Student: Which surface of the target, a cytochrome c from Sulfurimonas, does this nanobody cover?

Target sequence: MKKIILISVLLTISSSAYAKKIHYFSGQKEYLQQCRVCHGGSSVFVVNYTMKQWEDFMVNNGKDIGLRHINSNQYKAIQAEKKLKPYFETERYQKRLPYMNVFLKRFAKDSTNSPLKK

Starting nanobody: EVQLVESGGGLVQPGGSLRLSCAASGVTSDYYTMGWFRQAPGKGREFVATHNKEGYLGRTNYADSVKGRFTISRDNAGNSVYLQMNSLRAEDTAVYYCLFVYYSSPNDPREYIYWGQGTQVTVSS

Predicted starting complex, target first:
């Protein structure tokens, strides 16, 4: 029991640290490709919310936030103008959300890595 | 290099109004956001308002504490932003910093951050 728990903790810590680094970069790329066109730079938008607020926005695997975008007049207008391909309706959104969550929390207002603290 | 010149701060009574201005020079990118952050004594910098350039889709965003009282706008011809502050309260007392963030292309994740020197806003009886 203790040996199995210790191995799990070591693997979780090492895997979690590695996954956060990979997810951070991948999440940053996802933000610039899918969000920055509307929200602007992450250094001015993402920093407006705490890590807790980002977690709360993304409950239910981001379905609530996704529906808010789909139902918004601005998102509909962008789709009608064909400036951006559909995103929140896609499997990509669901698959990439974990990576984006790591990035959003890293840039959050209260993160030690926040651009506001540089 | 980008340079920011802020103006418009001052002393005002509660309920009064001020208009802050920030002029950016040396801007060579169409991909930027300008805005305002503030710092009260003994506190960290906090978000007030931002405006994305219309070269992308224009968008404004406000902190909950200033919604309905503050309005950010941009001039049509230049790289200046304005913050109209109405119904001012004592808790709005802070140094207000202009912020400019840009990136070189839509595919570049690197962002370059420039801060103004700050302008004092004091709301006191």
């Amino acid at each position: 029991m203790k040996k199995i728990i210790l191995i799990s903790v070591l693997l979780t810590i090492s895997s979690s640290a590695y996954a956060k680094k990979i997810h951070y970069f991948s999440g940053q790329k996802e933000y610039l490709q899918q969000c920055r066109v509307c929200h602007g730079g992450s250094s001015v938008f993402v920093v407006n919310y705490t890590m807790k607020q980002w977690e709360d926005f993304m409950v239910n695997n981001g379905k609530d936030i996704g529906l808010r975008h789909i139902n918004s007049n601005q998102y509909k207008a962008i789709q009608a103008e064909k400036k951006l391909k559909p995103y929140f309706e896609t499997e990509r959104y669901q698959k990439r959300l974990p990576y984006m969550n790591v990035f959003l929390k890293r840039f959050a207002k209260d993160s030690t890595n926040s651009p506001l603290k540089k | 290099e980008v340079q920011l010149v802020e103006s418009g701060g001052g002393l005002v009574q509660p309920g009064g109004s001020l208009r802050l201005s920030c002029a950016a020079s040396g801007v060579t990118s169409d991909y930027y956001t300008m805005g305002w952050f503030r710092q009260a004594p003994g506190k960290g910098r906090e978000f007030v308002a931002t405006h994305n350039k219309e070269g992308y889709l224009g968008r404004t965003n406000y902190a909950d504490s200033v919604k309905g009282r503050f309005t950010i706008s941009r001039d049509n011809a230049g790289n200046s932003v304005y913050l109209q502050m109405n119904s001012l309260r004592a808790e709005d007392t802070a140094v207000y910093y202009c912020l400019f963030v840009y990136y070189s292309s839509p595919n570049d994740p690197r962002e370059y951050i420039y801060w103004g020197q700050g302008t004092q806003v004091t709301v006191s009886s």

Tutor: Mainly a helical stretch bearing the target's Leu32, Arg36 and Val37, and the adjoining loop from Gly40 to Val44. The nanobody's CDR3 lies along both, while its framework reaches the target's Val47, Asn48 and Leu116. Numbering is sequential along each chain, with no antibody scheme. All structures and binding effects here are computed, so treat them as plausible estimates rather than measurements.

Student: Every mutation is in the nanobody, and each mutant is compared with the best design so far, the template. What happens with tyrosine in place of Val101 and glutamate in place of Asp108?

Tutor: That mutant is predicted to bind more weakly. In CDR3, Val101 rests against the target's Ser43 and Val44, whereas tyrosine meets Gly41 instead. Position 108 keeps its backbone hydrogen bond to the target's Arg36, but the nanobody's Pro109 and Glu111 lose some packing. The ring may crowd the loop, though neither mutation is isolated.

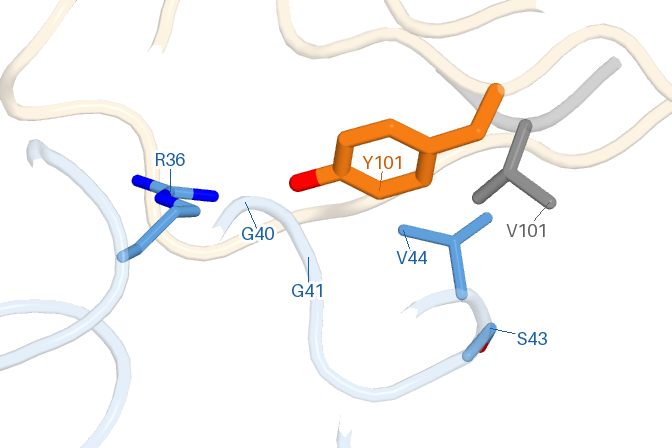
Tyrosine in place of Val101 near the target's Gly41, Ser43 and Val44, with the old side chain gray, the new one orange and target residues blue. In every panel, a dashed line is a polar contact in that particular model; a bond that most other predictions lack is treated as absent in the text.

Student: And valine in place of Thr33, with asparagine in place of Tyr103?

Tutor: The pair is predicted to impair binding severely. In the template, Thr33 of CDR1 touches the target's Val44, and Tyr103 of CDR3 lies against its Arg36. The mutant has no reliable placement, so the lost hydroxyl at 33 and the lost ring at 103 are both suspects.

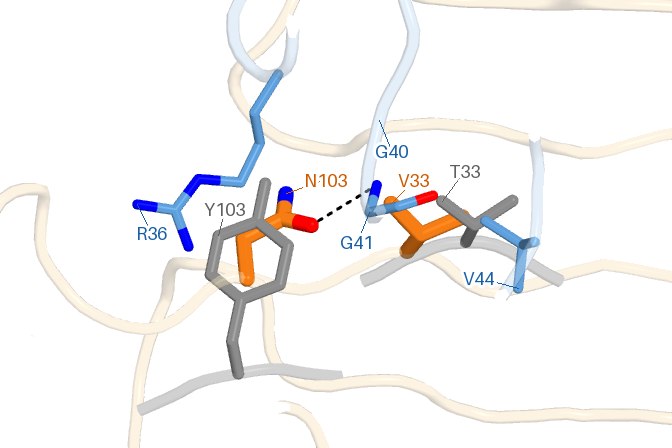
Valine in place of Thr33 and asparagine in place of Tyr103, with the target's Arg36, Gly41 and Val44.

Student: What about aspartate in place of Arg59 and serine in place of Glu111?

Tutor: It is predicted to bind far more weakly, with no trustworthy arrangement. Arg59 in CDR2 only grazes the target, but Glu111 in CDR3 forms a salt bridge with the target's Arg36 and hydrogen bonds to its Ser42 and Ser43. Serine probably lacks the reach and charge for that, although the charge reversal at 59 may also matter.

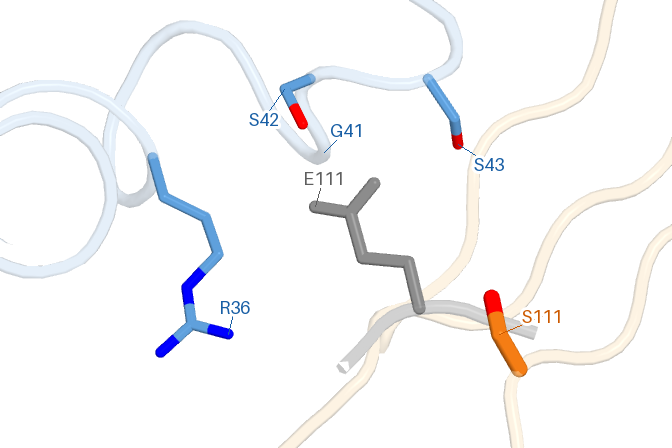
Serine in place of Glu111, with the target's Arg36, Ser42 and Ser43.

Student: Tryptophan in place of Tyr103, and serine in place of Asn107?

Tutor: Predicted binding is about unchanged, so the template stays. Tryptophan keeps the contact with the target's Arg36 and adds Gly41, while position 107 remains peripheral. The nanobody's Phe37 loses the target's Val47. There seems to be room for a larger ring at 103, without evident benefit.

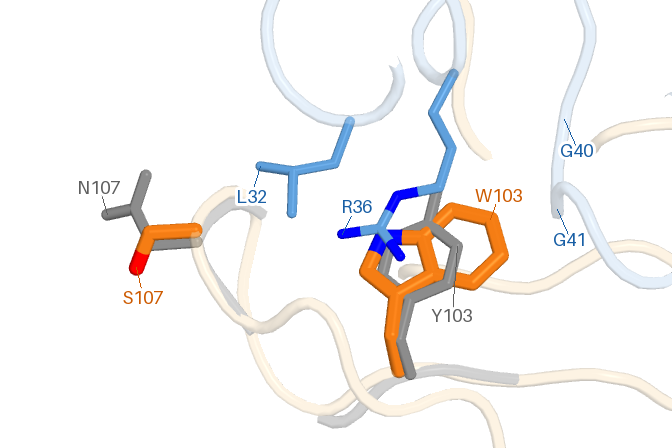
Tryptophan in place of Tyr103 and serine in place of Asn107, near the target's Leu32, Arg36 and Gly41.

Student: How does aspartate in place of Tyr56 fare with tyrosine in place of Glu111?

Tutor: It is predicted to bind much more weakly, and its position on the target is uncertain. Tyr56 in CDR2 leans on the target's Val37, a poor partner for a charge. At 111, a bulky neutral ring is unlikely to reproduce glutamate's polar network. Either could be responsible.

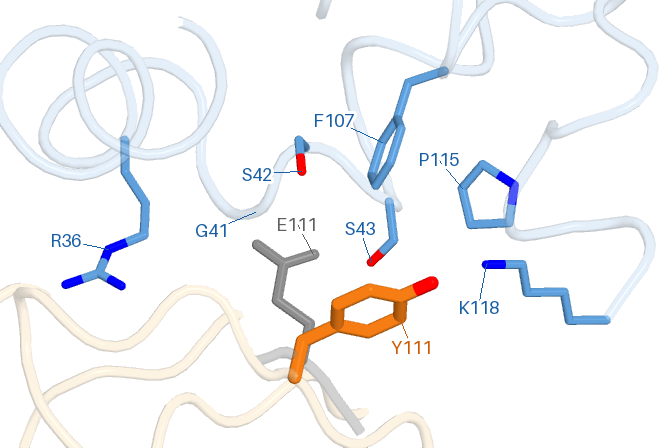
Tyrosine in place of Glu111, with the target's Arg36, Ser42 and Ser43.

Student: Suppose we put proline in place of both Leu57 and Val101.

Tutor: That is predicted to impair binding greatly. Leu57 in CDR2 contacts the target's Ile78, and Val101 its Ser43 and Val44, but the mutant settles nowhere convincingly. Proline restricts the backbone and removes an amide hydrogen, so it may distort either loop.

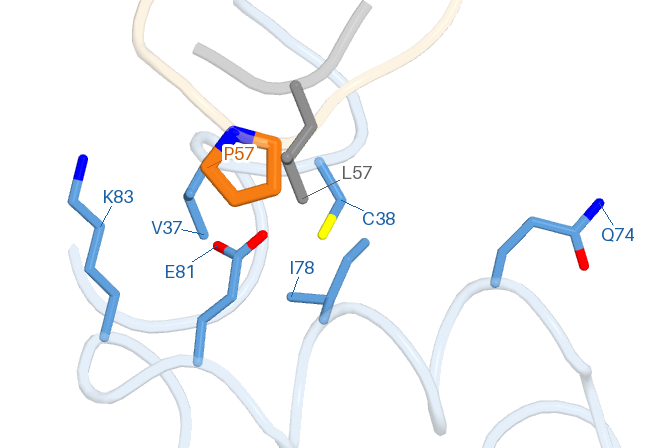
Proline in place of Leu57, near the target's Val37, Gln74 and Ile78.

Student: What does leucine in place of Thr33 do alone?

Tutor: Binding is predicted to be far weaker, again without a dependable complex. Threonine sits by the target's Val44, close to Gly40 and Gly41. Leucine is bigger and cannot hydrogen bond through its side chain. Since the mutant with valine here also suffers, I infer that this spot suits something small and polar.

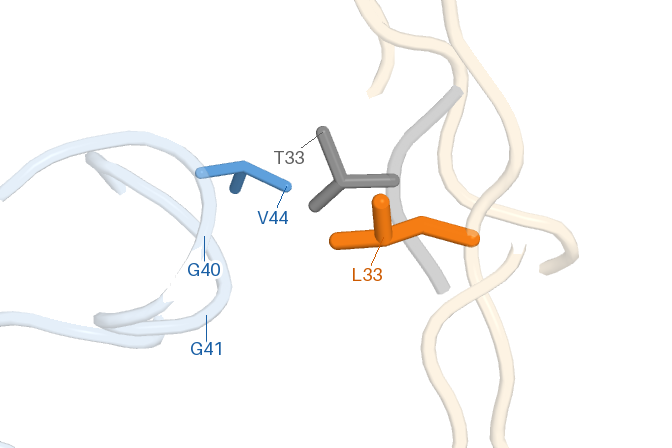
Leucine in place of Thr33, beside the target's Gly40, Gly41 and Val44.

Student: And arginine in place of both Leu99 and Pro109?

Tutor: This mutant is predicted to bind much more weakly. In CDR3, Arg99 trades leucine's contact with the target's Val44 for packing and a hydrogen bond at Ser43, while Arg109 keeps proline's partners, Gln28 and Leu32. The nanobody's Trp115 also loses the target's Leu116. Putting a charge into a hydrophobic contact may be costly, though the missing proline could contribute.

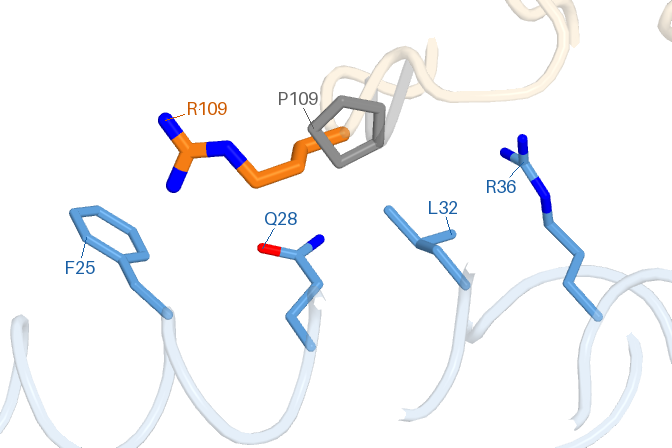
Arginine in place of Pro109, with the target's Gln28, Leu32 and Arg36.

Student: What about isoleucine in place of Leu99?

Tutor: It is predicted to improve binding, and this mutant becomes the template. Isoleucine still meets the target's Val44, and the nanobody's Arg59 now rests against the target's Cys38. With size and hydrophobicity preserved, the different branching presumably makes a better fit.

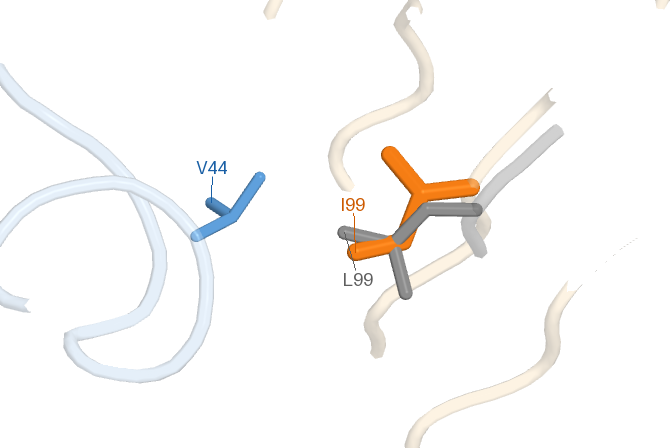
Isoleucine in place of Leu99, next to the target's Val44.

Student: With Ile99 carried forward, how does threonine in place of Tyr103 do?

Tutor: The mutant is predicted to bind more weakly. Threonine still touches the target's Arg36, and the nanobody's Ile113 gains contact with the target's Val44, so the contacts alone don't explain it. Perhaps a small side chain covers too little of the long arginine.

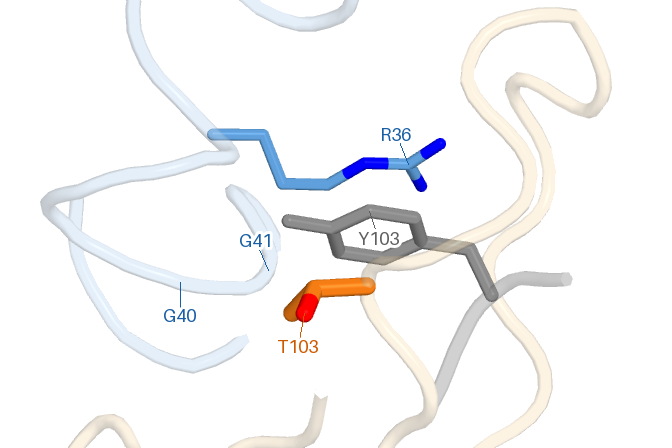
Threonine in place of Tyr103 near the target's Arg36 and Gly41, with the old binder laid onto the new pose.

Student: Valine in place of Ile99, with aspartate in place of Glu111?

Tutor: Together they are predicted to impair binding sharply, leaving no credible docking. Each keeps its chemistry but loses a carbon. Position 99 might fall short of the target's Val44, or the carboxylate at 111 short of its Ser42 and Ser43. We cannot tell which.

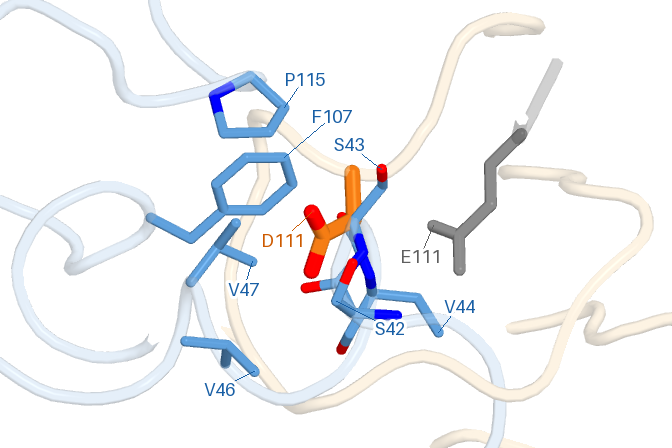
Aspartate in place of Glu111 near the target's Ser42 and Ser43, with the mutant laid onto the earlier design's pose.

Student: What happens with serine in place of both Tyr56 and Ile113?

Tutor: The mutant is predicted to bind more tightly, and both serines enter the template. Yet position 56 gives up the target's Val37, and 113, in CDR3, now only brushes its Ser43. Those losses don't account for a gain. Removing bulk might let the loops settle better, but neither serine can claim the credit alone.

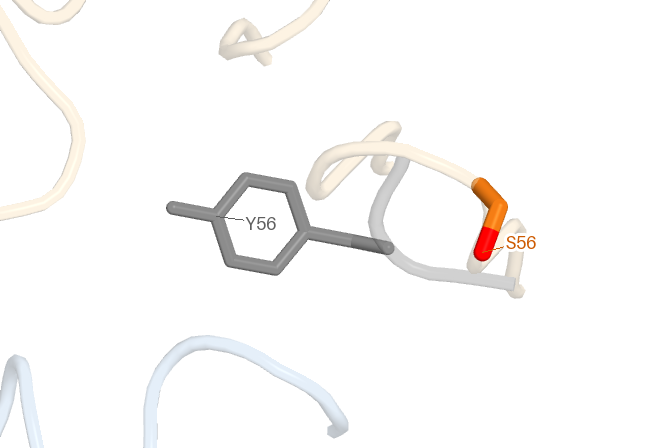
Serine in place of Tyr56, with the old binder laid onto the new pose and no target residue close enough to draw.

Student: And leucine in place of Asp108?

Tutor: Binding is predicted to stay much the same, so the template is retained. Aspartate by now only skims the target's Leu32 and Arg36, and leucine makes no lasting contact. The nanobody's Tyr103 and Glu111 pick up the target's Leu32, while its Thr33, Val101 and Pro109 lose some packing, which may even out.

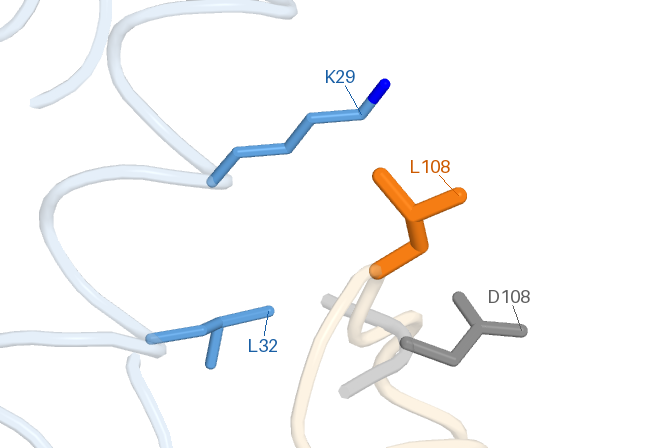
Leucine in place of Asp108, near the target's Lys29 and Leu32.

Student: How about isoleucine in place of Tyr103?

Tutor: It is predicted to bind about as well, and tyrosine stays. In this template, tyrosine lies against the target's Arg36 and Gly41 and hydrogen bonds to the Gly41 backbone. Isoleucine gives up Gly41 but keeps Arg36 and reaches Leu32. Alongside tryptophan and threonine, that suggests nonpolar bulk matters more here than a ring.

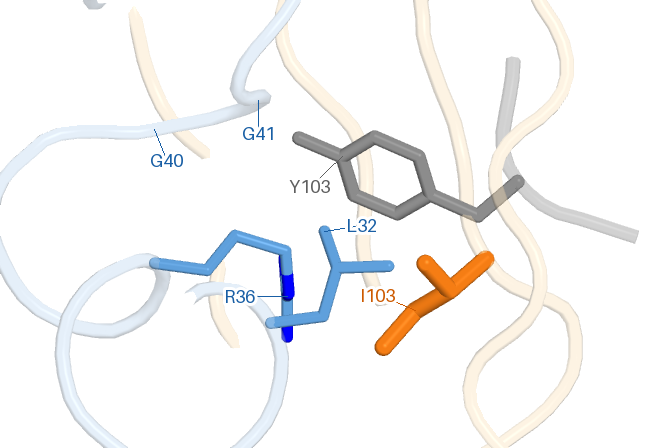
Isoleucine in place of Tyr103, with the target's Leu32, Arg36 and Gly41.

Student: Serine in place of Glu54, with histidine in place of Tyr103?

Tutor: That mutant is predicted to bind far more weakly, and the nanobody shifts. Glu54 in CDR2 has a salt bridge to the target's Arg36, whereas serine touches Ile78. Histidine leaves Arg36 and Gly41 for Val37 and Gly40. The nanobody's Tyr31 finds the target's Glu81 and Lys82, but its Thr33 and Asn52 lose hydrogen bonds. Releasing Arg36 from both side chains plausibly unseats the interface.

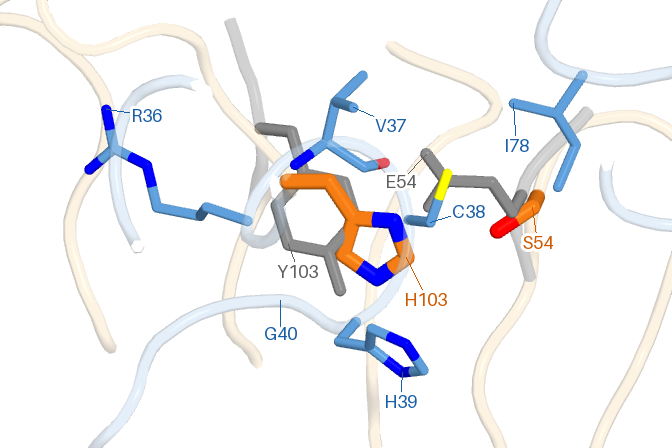
Histidine in place of Tyr103 and serine in place of Glu54 near the target's Arg36, Val37 and Ile78, with the old binder laid onto the new pose.

Student: What of arginine in place of Tyr102 and lysine in place of Tyr112?

Tutor: They are predicted to improve binding, and both join the template. Neither CDR3 position touches the target consistently, before or after, so direct contacts offer no explanation. An indirect effect on the loop's shape is possible.

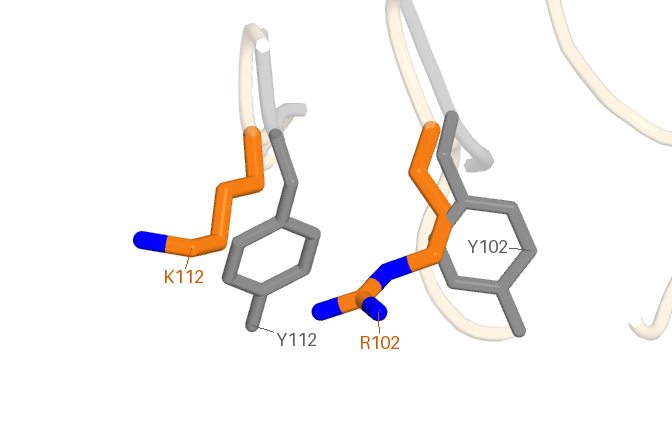
Arginine in place of Tyr102 and lysine in place of Tyr112, with no target residue close enough to draw.

Student: And tyrosine in place of Pro109?

Tutor: It is predicted to impair binding, so proline remains. Both side chains nestle against the target's Phe25, Gln28, Lys29 and Leu32, but only with proline does the backbone hydrogen bond to Gln28. Its rigidity probably holds CDR3 in a suitable shape.

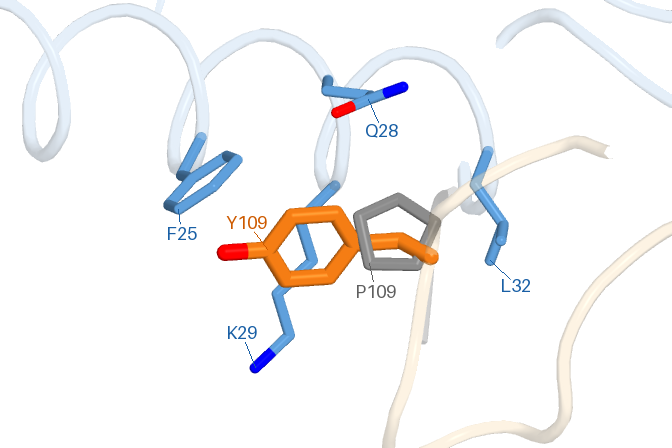
Tyrosine in place of Pro109, with the target's Phe25, Gln28, Lys29 and Leu32.

Student: Which design is best overall?

Tutor: The template carrying Ser56, Ile99, Arg102, Lys112 and Ser113. It is predicted to bind far more tightly than the start, with a confidently modelled interface.

Final nanobody: EVQLVESGGGLVQPGGSLRLSCAASGVTSDYYTMGWFRQAPGKGREFVATHNKEGSLGRTNYADSVKGRFTISRDNAGNSVYLQMNSLRAEDTAVYYCIFVRYSSPNDPREKSYWGQGTQVTVSS

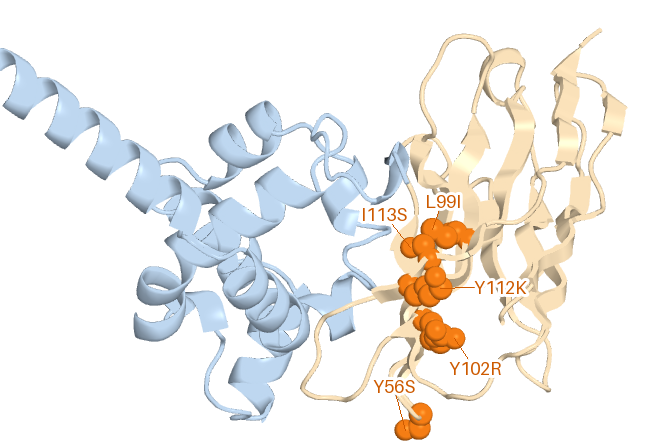
The final complex, with the target pale blue, the nanobody pale orange and the side chains that differ from the start as orange spheres.

Student: So what does this target want from a binder?

Tutor: The predictions favor a close fit around the target's Arg36 and its Gly40 to Val44 loop. In the final model, the nanobody's Thr33 hydrogen bonds to the target's Gly41, and Glu111 to its Ser42 and Ser43, while Glu54 supplies the salt bridge to Arg36. Both glutamates look worth keeping, though neither is ever changed alone.

They also favor isoleucine at nanobody position 99 against the target's Val44, a compact valine at 101, a sizeable, largely nonpolar side chain at 103 over Arg36, and proline at 109 against the helix. The nanobody's Asn52 and Arg59 add hydrogen bonds, and its framework Phe37 and Trp115 cover the target's Leu116. Serines at 56 and 113 and basic residues at 102 and 112 are favored as pairs, for unclear reasons.

They disfavor leucine at 33, threonine at 103 and tyrosine at 109. With less certainty, since these changes come in pairs, avoid replacing Glu111, putting a charge at 99, or introducing proline at 57 or 101.